The target is a YqcC family protein from Succinimonas, and the sequence used here may be just one domain of it. The binder is a nanobody of 120 residues.

Target sequence: MSSFKELETILSEMENELKNLGLWDVPEPATEAFKSESPFYLDTMSFNEWLHYVLIRRLRDVIAASGKLPGKVRIFPYAYEYYNEDRSRYMGLLRSIHRLDSFFERTAAAS

Starting nanobody: QVKLQQSGGGLVQPGGSLRLSCAASESNLLLYNPGWYRQAPGNQRELVATIYVEGSTDYADSVKGRFTISRDNAKNTVYLQMNNLEPGDTAVYYCNLRDVLGPGPEDRYWGQGTQVTVSS

Predicted structure:
Amino acid sequence: MSSFKELETILSEMENELKNLGLWDVPEPATEAFKSESPFYLDTMSFNEWLHYVLIRRLRDVIAASGKLPGKVRIFPYAYEYYNEDRSRYMGLLRSIHRLDSFFERTAAAS
Amino acid sequence: QVKLQQSGGGLVQPGGSLRLSCAASESNLLLYNPGWYRQAPGNQRELVATIYVEGSTDYADSVKGRFTISRDNAKNTVYLQMNNLEPGDTAVYYCNLRDVLGPGPEDRYWGQGTQVTVSS
């Protein structure tokens, strides 16, 4: 399986987990929300909005352009603490985010 | 890591135009919010123009309507088109890329700088 195909599989799993939580089919944030300088844009949008409209969207754009994949992606530690009060509900999503971090860790090591 | 090579710039008369280029290598421009900054002697570096992750742009008030930031993802290059230049635009211009997938603002890369001088 190509790296782009594996990445798209992980992104699709993450999207499905967000759908199962009722967190995918939400309106895109207003233009001003994307101007944040805070980590994960947490001052202007929810984490699920950032996952959908920043992370997944941009990575799919990279796949579509056959562009160079990022060498550093580390989201799981933040996601794990973000959902610390209800981890069992978010475990499927957290597993998919962990898979994403692991994918980039392997890809960076192979480079 | 990301390597940025700037080009363009130089000496131009008031009312003239210049196009600055910043080519990225060893990375993908899609992973960044690009921006242009400038610094005149004795001043702090100031933001001139930026493109955000969803595609919107911002400009410093002093350059609105005269400067245009753009990107060419196929060439992995960001541009600053500068029209109707004024002596107050004289500065060293720096391109900057900020990683949109990283955890914070410390994931920034800077070009080497390009001198722009507007003088008769």

Numbering runs sequentially along each chain rather than following an antibody scheme. The site on the target combines a helical surface, including Val54, Leu55, Arg58, Leu59 and Val62, with two loop stretches, one from Lys35 to Tyr41 and the other around Lys68 and Pro70.

All structures and outcomes here are computed, and none has been tested at the bench. Each variant is compared with its parent, the best design up to that point.

## Variant 1: positions 58 and 103

If you make Asp58→Asn + Pro103→Ala in the starting nanobody, predicted binding goes down. In CDR2, neutral Asn58 gives up the aspartate's salt bridge with target Lys35. In CDR3, Ala103 keeps the proline's contact with target Phe40 and adds Pro39. Elsewhere, binder Asn28 loses target Lys68, and binder Val53 loses target Phe34. These losses may together outweigh the gain. The parent stays.

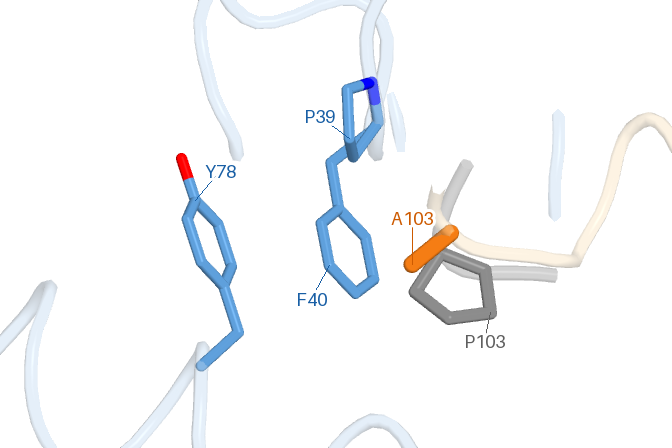
Pro103→Ala near target Pro39, Phe40 and Tyr78, with the old side chain in gray, the new one in orange and target residues in blue. Dashes in these pictures mark polar contacts in a single prediction; the description keeps to bonds found in a majority of the models.

## Variant 2: positions 32, 54, 100 and 107

For Tyr32→Trp + Glu54→Met + Val100→Tyr + Asp107→Tyr, predicted binding is much lower, and no reliable complex emerges. In the parent, Tyr32 grazes target Arg58, Glu54 rests on target Phe34, and Asp107 has no stable partner. Val100 lightly touches target Tyr41, Trp50, Val54 and Arg58, so a tyrosine there may be crowded. None of the changes is kept.

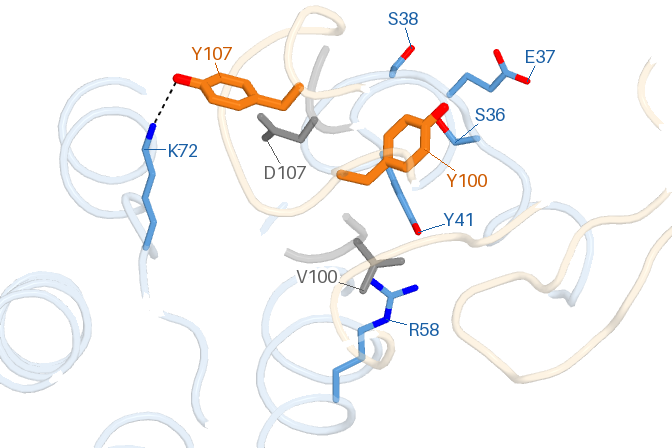
Val100→Tyr + Asp107→Tyr, with target Glu37, Tyr41, Arg58 and Lys72.

## Variant 3: positions 28, 58 and 100

With Asn28→Asp + Asp58→Asn + Val100→Ile, predicted binding drops sharply. In CDR1, Asp28 lies against target Val62 and Lys68 but lacks the asparagine's hydrogen bond to the Lys68 backbone. Asn58 again loses the salt bridge, while Ile100 presses more closely than valine on target Val54 and Arg58. Binder Glu26 also loses its hydrogen bond to target Lys68, and binder Val53 leaves target Tyr41. No single cause stands out, and the parent stays.

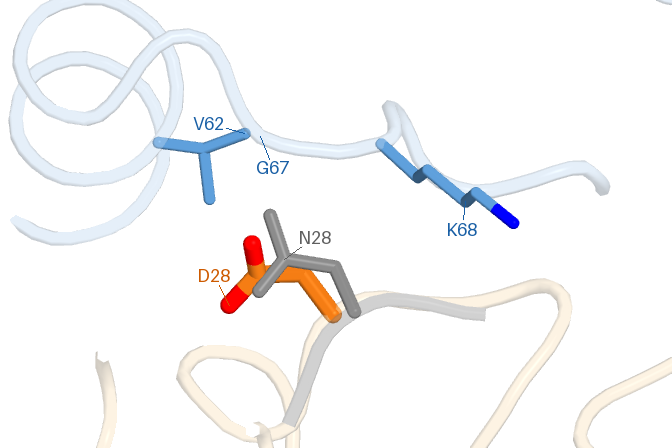
Asn28→Asp beside target Val62, Gly67 and Lys68.

## Variant 4: positions 28, 30, 53 and 58

If you make Asn28→Asp + Leu30→Arg + Val53→Ala + Asp58→Asn, predicted binding goes up. Arg30 keeps the leucine's backbone hydrogen bond to target Arg58 and its packing on Asp61 and Val62. Its charge may suit the acidic Asp61, though no salt bridge appears. Ala53 gives up the valine's contacts with target Phe34, Tyr41 and Val54 and simply rests on Arg58. Asp28 trades target Lys68 for Val62, and Asn58 forgoes the salt bridge.

Around target Arg58, binder Leu31 gains packing, binder Asn33 gains a hydrogen bond (and another to target Tyr41), and the like-charged framework Arg71 is no longer close. Variant 3 shares the changes at 28 and 58, so the difference lies in Arg30, Ala53, the retained Val100 or their combination. All four changes enter the new parent.

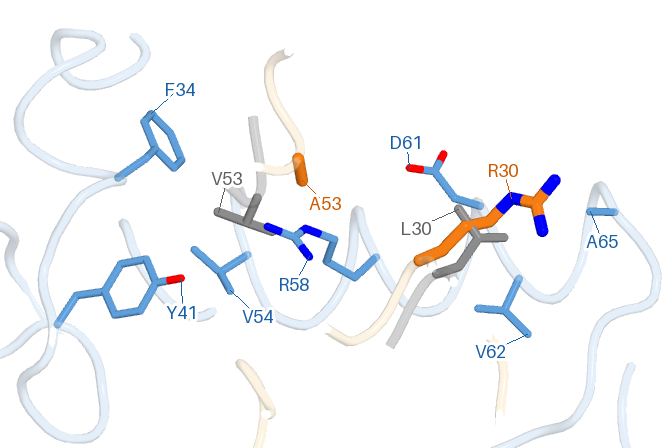
Leu30→Arg + Val53→Ala, with target Phe34, Tyr41, Val54, Arg58, Asp61 and Val62.

## Variant 5: positions 28, 100 and 103

For Asp28→Asn + Val100→Ile + Pro103→Ala, predicted binding is far lower. The parent sets Asp28 against target Val62, Val100 against Val54 and Arg58, and Pro103 against Phe40. The variant cannot be placed on the target with confidence, so nothing shows why such modest changes cost so much. The parent stays.

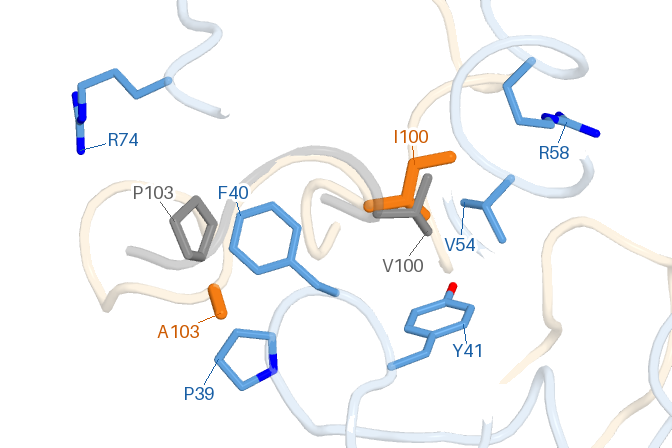
Val100→Ile + Pro103→Ala, with target Pro39, Phe40, Val54 and Arg58.

## Variant 6: positions 33, 56 and 106

What happens with Asn33→Ser + Ser56→Thr + Glu106→Asp is that predicted binding goes down. Asn33 hydrogen-bonds to target Tyr41 and Arg58, and the shorter serine reaches neither, which is a plausible cause. Thr56 turns a glancing contact with target Thr31 into packing, and position 106 has no steady partner either way. The changes are dropped.

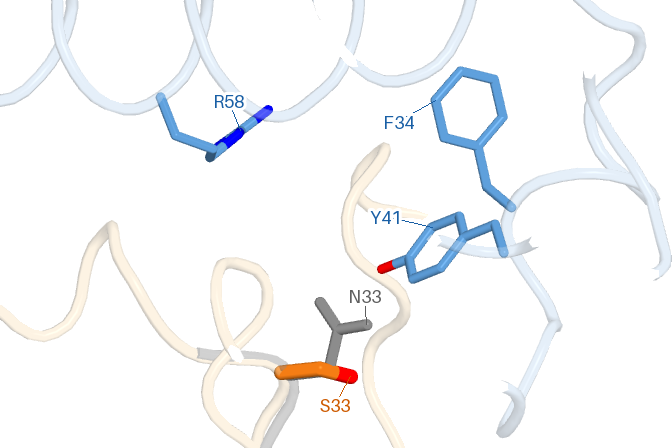
Asn33→Ser near target Phe34, Tyr41 and Arg58.

## Variant 7: positions 102 and 103

If you make Gly102→Arg + Pro103→Ala, predicted binding rises. Arg102 just brushes target Lys72, where glycine had no lasting contact, and Ala103 sits on target Pro39 instead of Phe40. Binder Arg98 loses a hydrogen bond to the backbone of target Ser36. These contacts do not explain the gain, although replacing a glycine and a proline may reshape CDR3. Both changes are carried into the new parent.

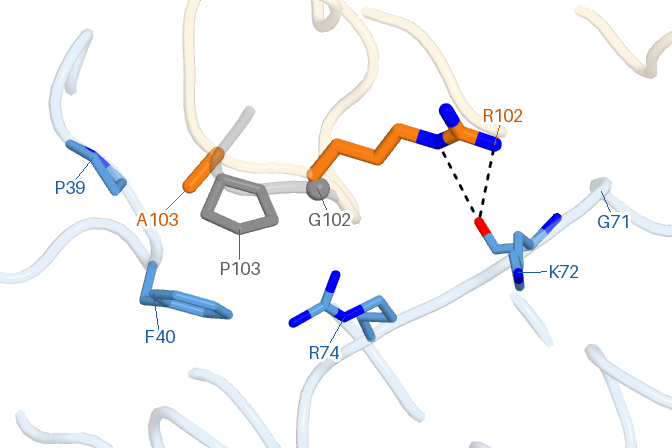
Gly102→Arg + Pro103→Ala, with target Pro39, Phe40, Lys72 and Arg74.

## Variant 8: positions 54 and 102

For Glu54→Trp + Arg102→Ser, predicted binding is much lower. Trp54 keeps the contact with target Phe34 and adds Arg57, while Ser102 loses the light touch on target Lys72. Binder Leu31 and Ala53 both come off target Arg58, and framework Arg71 is close to that positive charge again. The large indole may disturb how the binder sits on the helix. The parent stays.

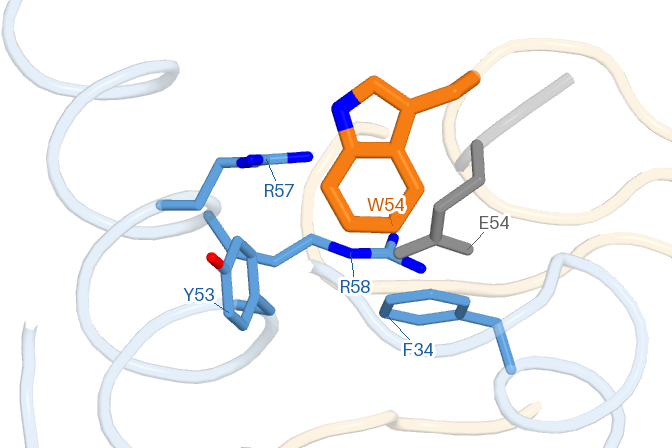
Glu54→Trp beside target Phe34, Tyr53, Arg57 and Arg58.

## Variant 9: positions 56, 58, 102 and 103

With Ser56→Asn + Asn58→Asp + Arg102→Leu + Ala103→Gly, predicted binding falls steeply. Asn56 packs on target Thr31, Asp58 restores the salt bridge with target Lys35, and Leu102 lies against target Lys72. However, Gly103 lacks the methyl group that sat on target Pro39 and only skims that loop. Binder Leu31 loses target Arg58, and binder Val100 loses target Val54. Gains at the rim seem not to repay losses on the helix, and nothing is kept.

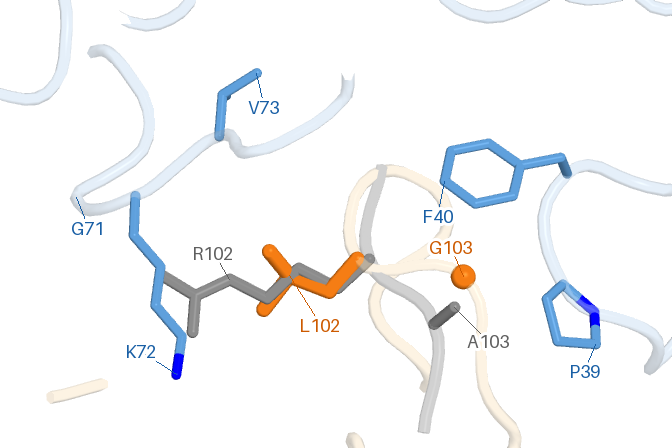
Arg102→Leu + Ala103→Gly, with target Pro39, Phe40, Lys72 and Val73.

## Variant 10: positions 99 and 100

If you make Asp99→Phe + Val100→Ile, predicted binding stays about the same. Asp99 has no steady partner, whereas the phenylalanine ring settles on target Pro70 and Val73, a suitably nonpolar patch. Ile100 keeps the valine's contacts with target Val54 and Arg58, while binder Ala53 slips off that arginine. A gain and a cost may be cancelling. The parent stays.

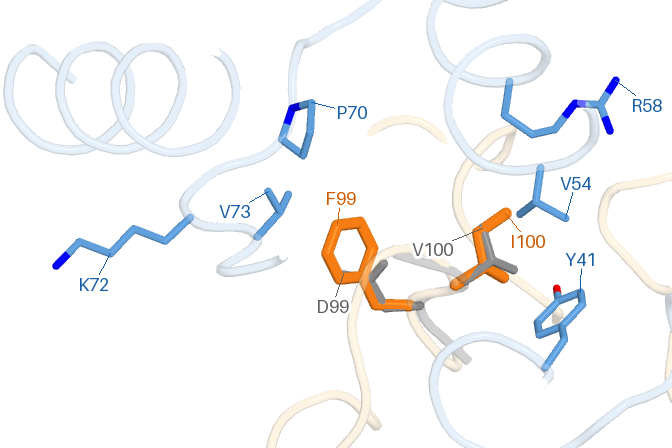
Asp99→Phe + Val100→Ile, with target Val54, Arg58, Pro70 and Val73.

## Variant 11: positions 27, 31 and 33

For Ser27→Glu + Leu31→Pro + Asn33→Tyr, predicted binding is far lower, with no dependable binding arrangement. In the parent, Ser27 only grazes target Lys68 and Pro70, but Leu31 spans target Arg58, Val62 and Pro70, and Asn33 bonds to target Tyr41 and Arg58. Proline restricts the backbone and tyrosine is much larger than asparagine, so either could disrupt CDR1. The changes are discarded.

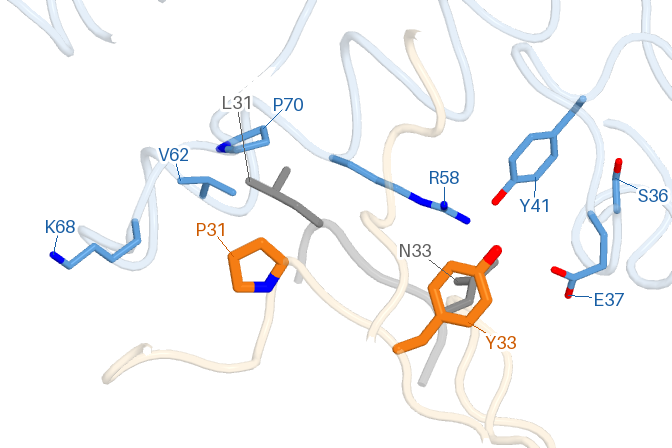
Leu31→Pro + Asn33→Tyr, with target Tyr41, Arg58, Val62 and Pro70.

## Variant 12: positions 54, 56, 98 and 100

What happens with Glu54→Gly + Ser56→Asn + Arg98→Lys + Val100→Arg is that predicted binding drops heavily, and the placement becomes uncertain. Glycine removes the side chain that meets target Phe34, while Ser56 had only light contacts. Lysine keeps the charge of Arg98 but lacks the guanidinium group that pairs with target Glu37. Arg100 would put a long, positive side chain beside target Val54 and Arg58, probably a poor match. The parent stays.

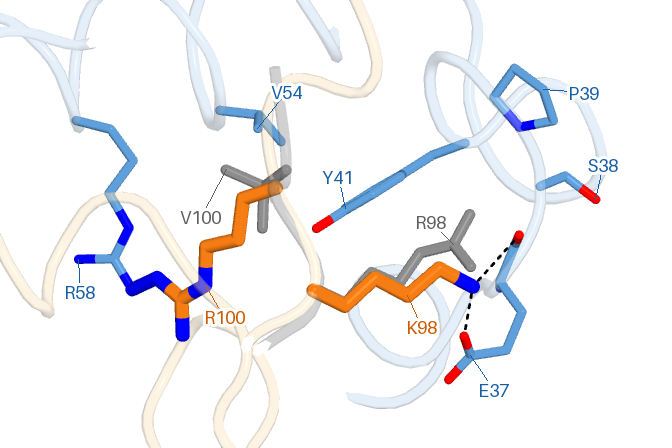
Arg98→Lys + Val100→Arg, with target Glu37, Tyr41, Val54 and Arg58.

## Variant 13: positions 98 and 100

If you make Arg98→His + Val100→Phe, predicted binding goes down sharply. His98, shorter and mostly neutral, still touches target Glu37 but loses both the salt bridge and the hydrogen bond to its backbone. Phe100 adds target Tyr41 to the valine's contacts, yet neighbouring Leu101 loses target Leu59. Lost charge pairing and extra bulk could both contribute. Neither change is kept.

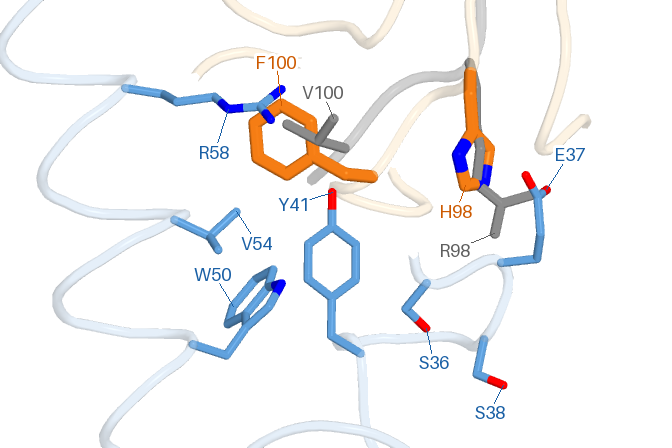
Arg98→His + Val100→Phe, with target Glu37, Tyr41, Trp50, Val54 and Arg58.

## Variant 14: positions 28 and 52

For Asp28→Tyr + Tyr52→Phe, predicted binding is much lower. Tyr28 leaves target Val62 and only brushes Lys68, while Phe52 packs on target Lys35 as the tyrosine did. Binder Val100 and Leu101 gain backbone hydrogen bonds to target Tyr41 and Trp50, but binder Arg98 loses its packing and backbone bond at target Glu37. Changes so far from the altered residues suggest that the binder shifts. The parent stays.

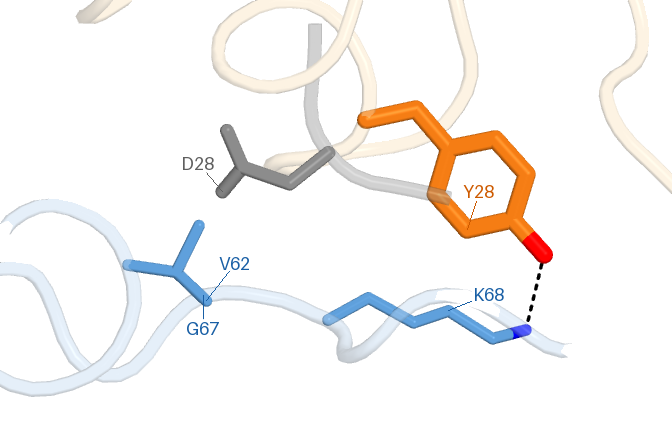
Asp28→Tyr near target Val62, Gly67 and Lys68.

## Variant 15: positions 26, 58 and 102

With Glu26→Arg + Asn58→Gln + Arg102→Lys, predicted binding goes down. Positions 26 and 58 still only graze target Lys68 and Lys35, respectively. Lys102 moves from target Lys72 to the other loop, packing on Glu37, Pro39 and Tyr41, with a salt bridge to Glu37 and a backbone bond to Phe40. Meanwhile binder Arg98 loses its bond to the Glu37 backbone, and binder Leu31 and Val100 lose target Arg58 and Val54. The new contacts may come at the expense of better ones. The changes are dropped.

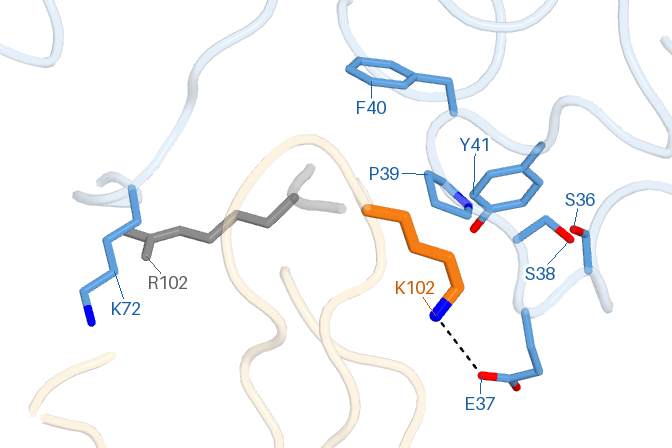
Arg102→Lys, with target Glu37, Pro39, Phe40, Tyr41 and Lys72.

## Variant 16: positions 34, 99 and 108

If you make Pro34→Ala + Asp99→Phe + Arg108→Asn, predicted binding goes up. Phe99 again covers target Pro70 and Val73, this time with Val100 retained. Position 34 has no steady target contact before or after, and Asn108 gives up the arginine's salt bridge with target Glu37. Binder Asn33 gains hydrogen bonds to Glu37 and the Ser36 backbone, perhaps because the adjacent proline is gone, and binder Asp28 gains one to the target Lys68 backbone.

Some contacts are lost, including binder Val100 on target Val54 and binder Ala53 on target Arg58. The gain cannot be assigned to any one change, and all three are kept.

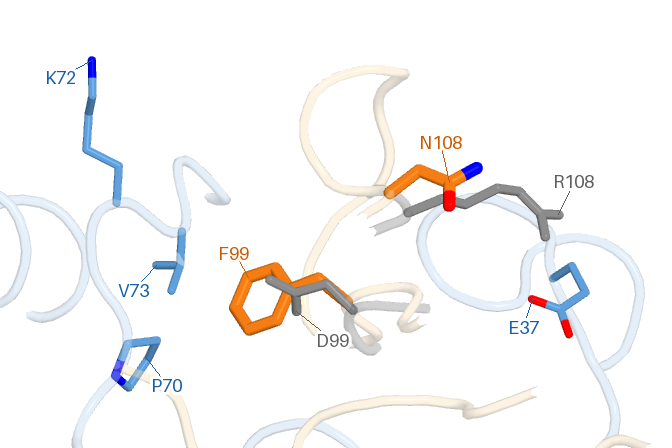
Asp99→Phe + Arg108→Asn, with target Glu37, Pro70, Lys72 and Val73.

## The resulting design

Variant 16 is the best overall and combines the changes of variants 4, 7 and 16. Its predicted binding is far better than that of the starting nanobody, and its interface is modelled with confidence.

Final nanobody: QVKLQQSGGGLVQPGGSLRLSCAASESDLRLYNAGWYRQAPGNQRELVATIYAEGSTNYADSVKGRFTISRDNAKNTVYLQMNNLEPGDTAVYYCNLRFVLRAGPEDNYWGQGTQVTVSS

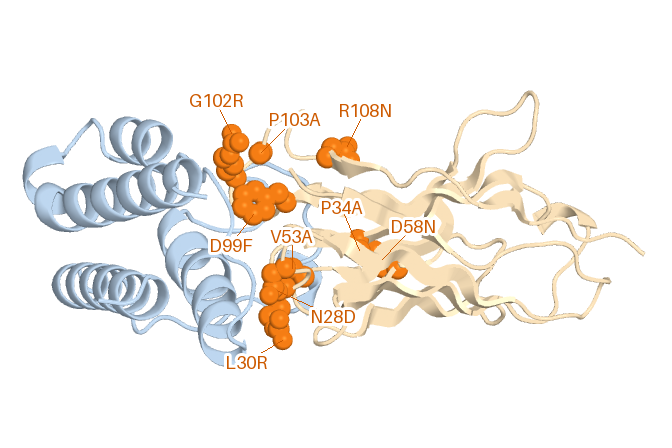
The whole final complex, with the target in pale blue, the binder in pale orange and side chains that differ from the start as orange spheres.

## What the target wants

The predictions favor nonpolar packing across the helical surface and the adjoining loop. Binder Leu31 spans target Arg58, Val62 and Pro70, Leu101 covers Leu55 and Leu59, and Phe99 covers Pro70 and Val73. Small side chains suit binder positions 100 and 103, with valine against target Tyr41 and alanine against Pro39. The better designs also have alanine at 53.

Polar partners are favored at the edges. Binder Arg98 and Asn33 hold target Glu37, the acidic Glu26 and Asp28 meet Lys68, and Arg30 lies over Asp61 and Val62. On the target's Phe34 and Lys35, the design keeps Glu54 and Tyr52, respectively. Arginine is the preferred residue among those tried at 102.

The predictions argue against aromatic or charged residues at binder position 100, and even isoleucine there appears in no improved variant. Every variant replacing Asn33, Glu54 or Arg98 fares worse, although always alongside other changes. Extra salt bridges are not worth pursuing for their own sake: those from binder positions 58 and 108 are absent from the best design, and variants that add one while loosening contacts on the helix lose predicted binding.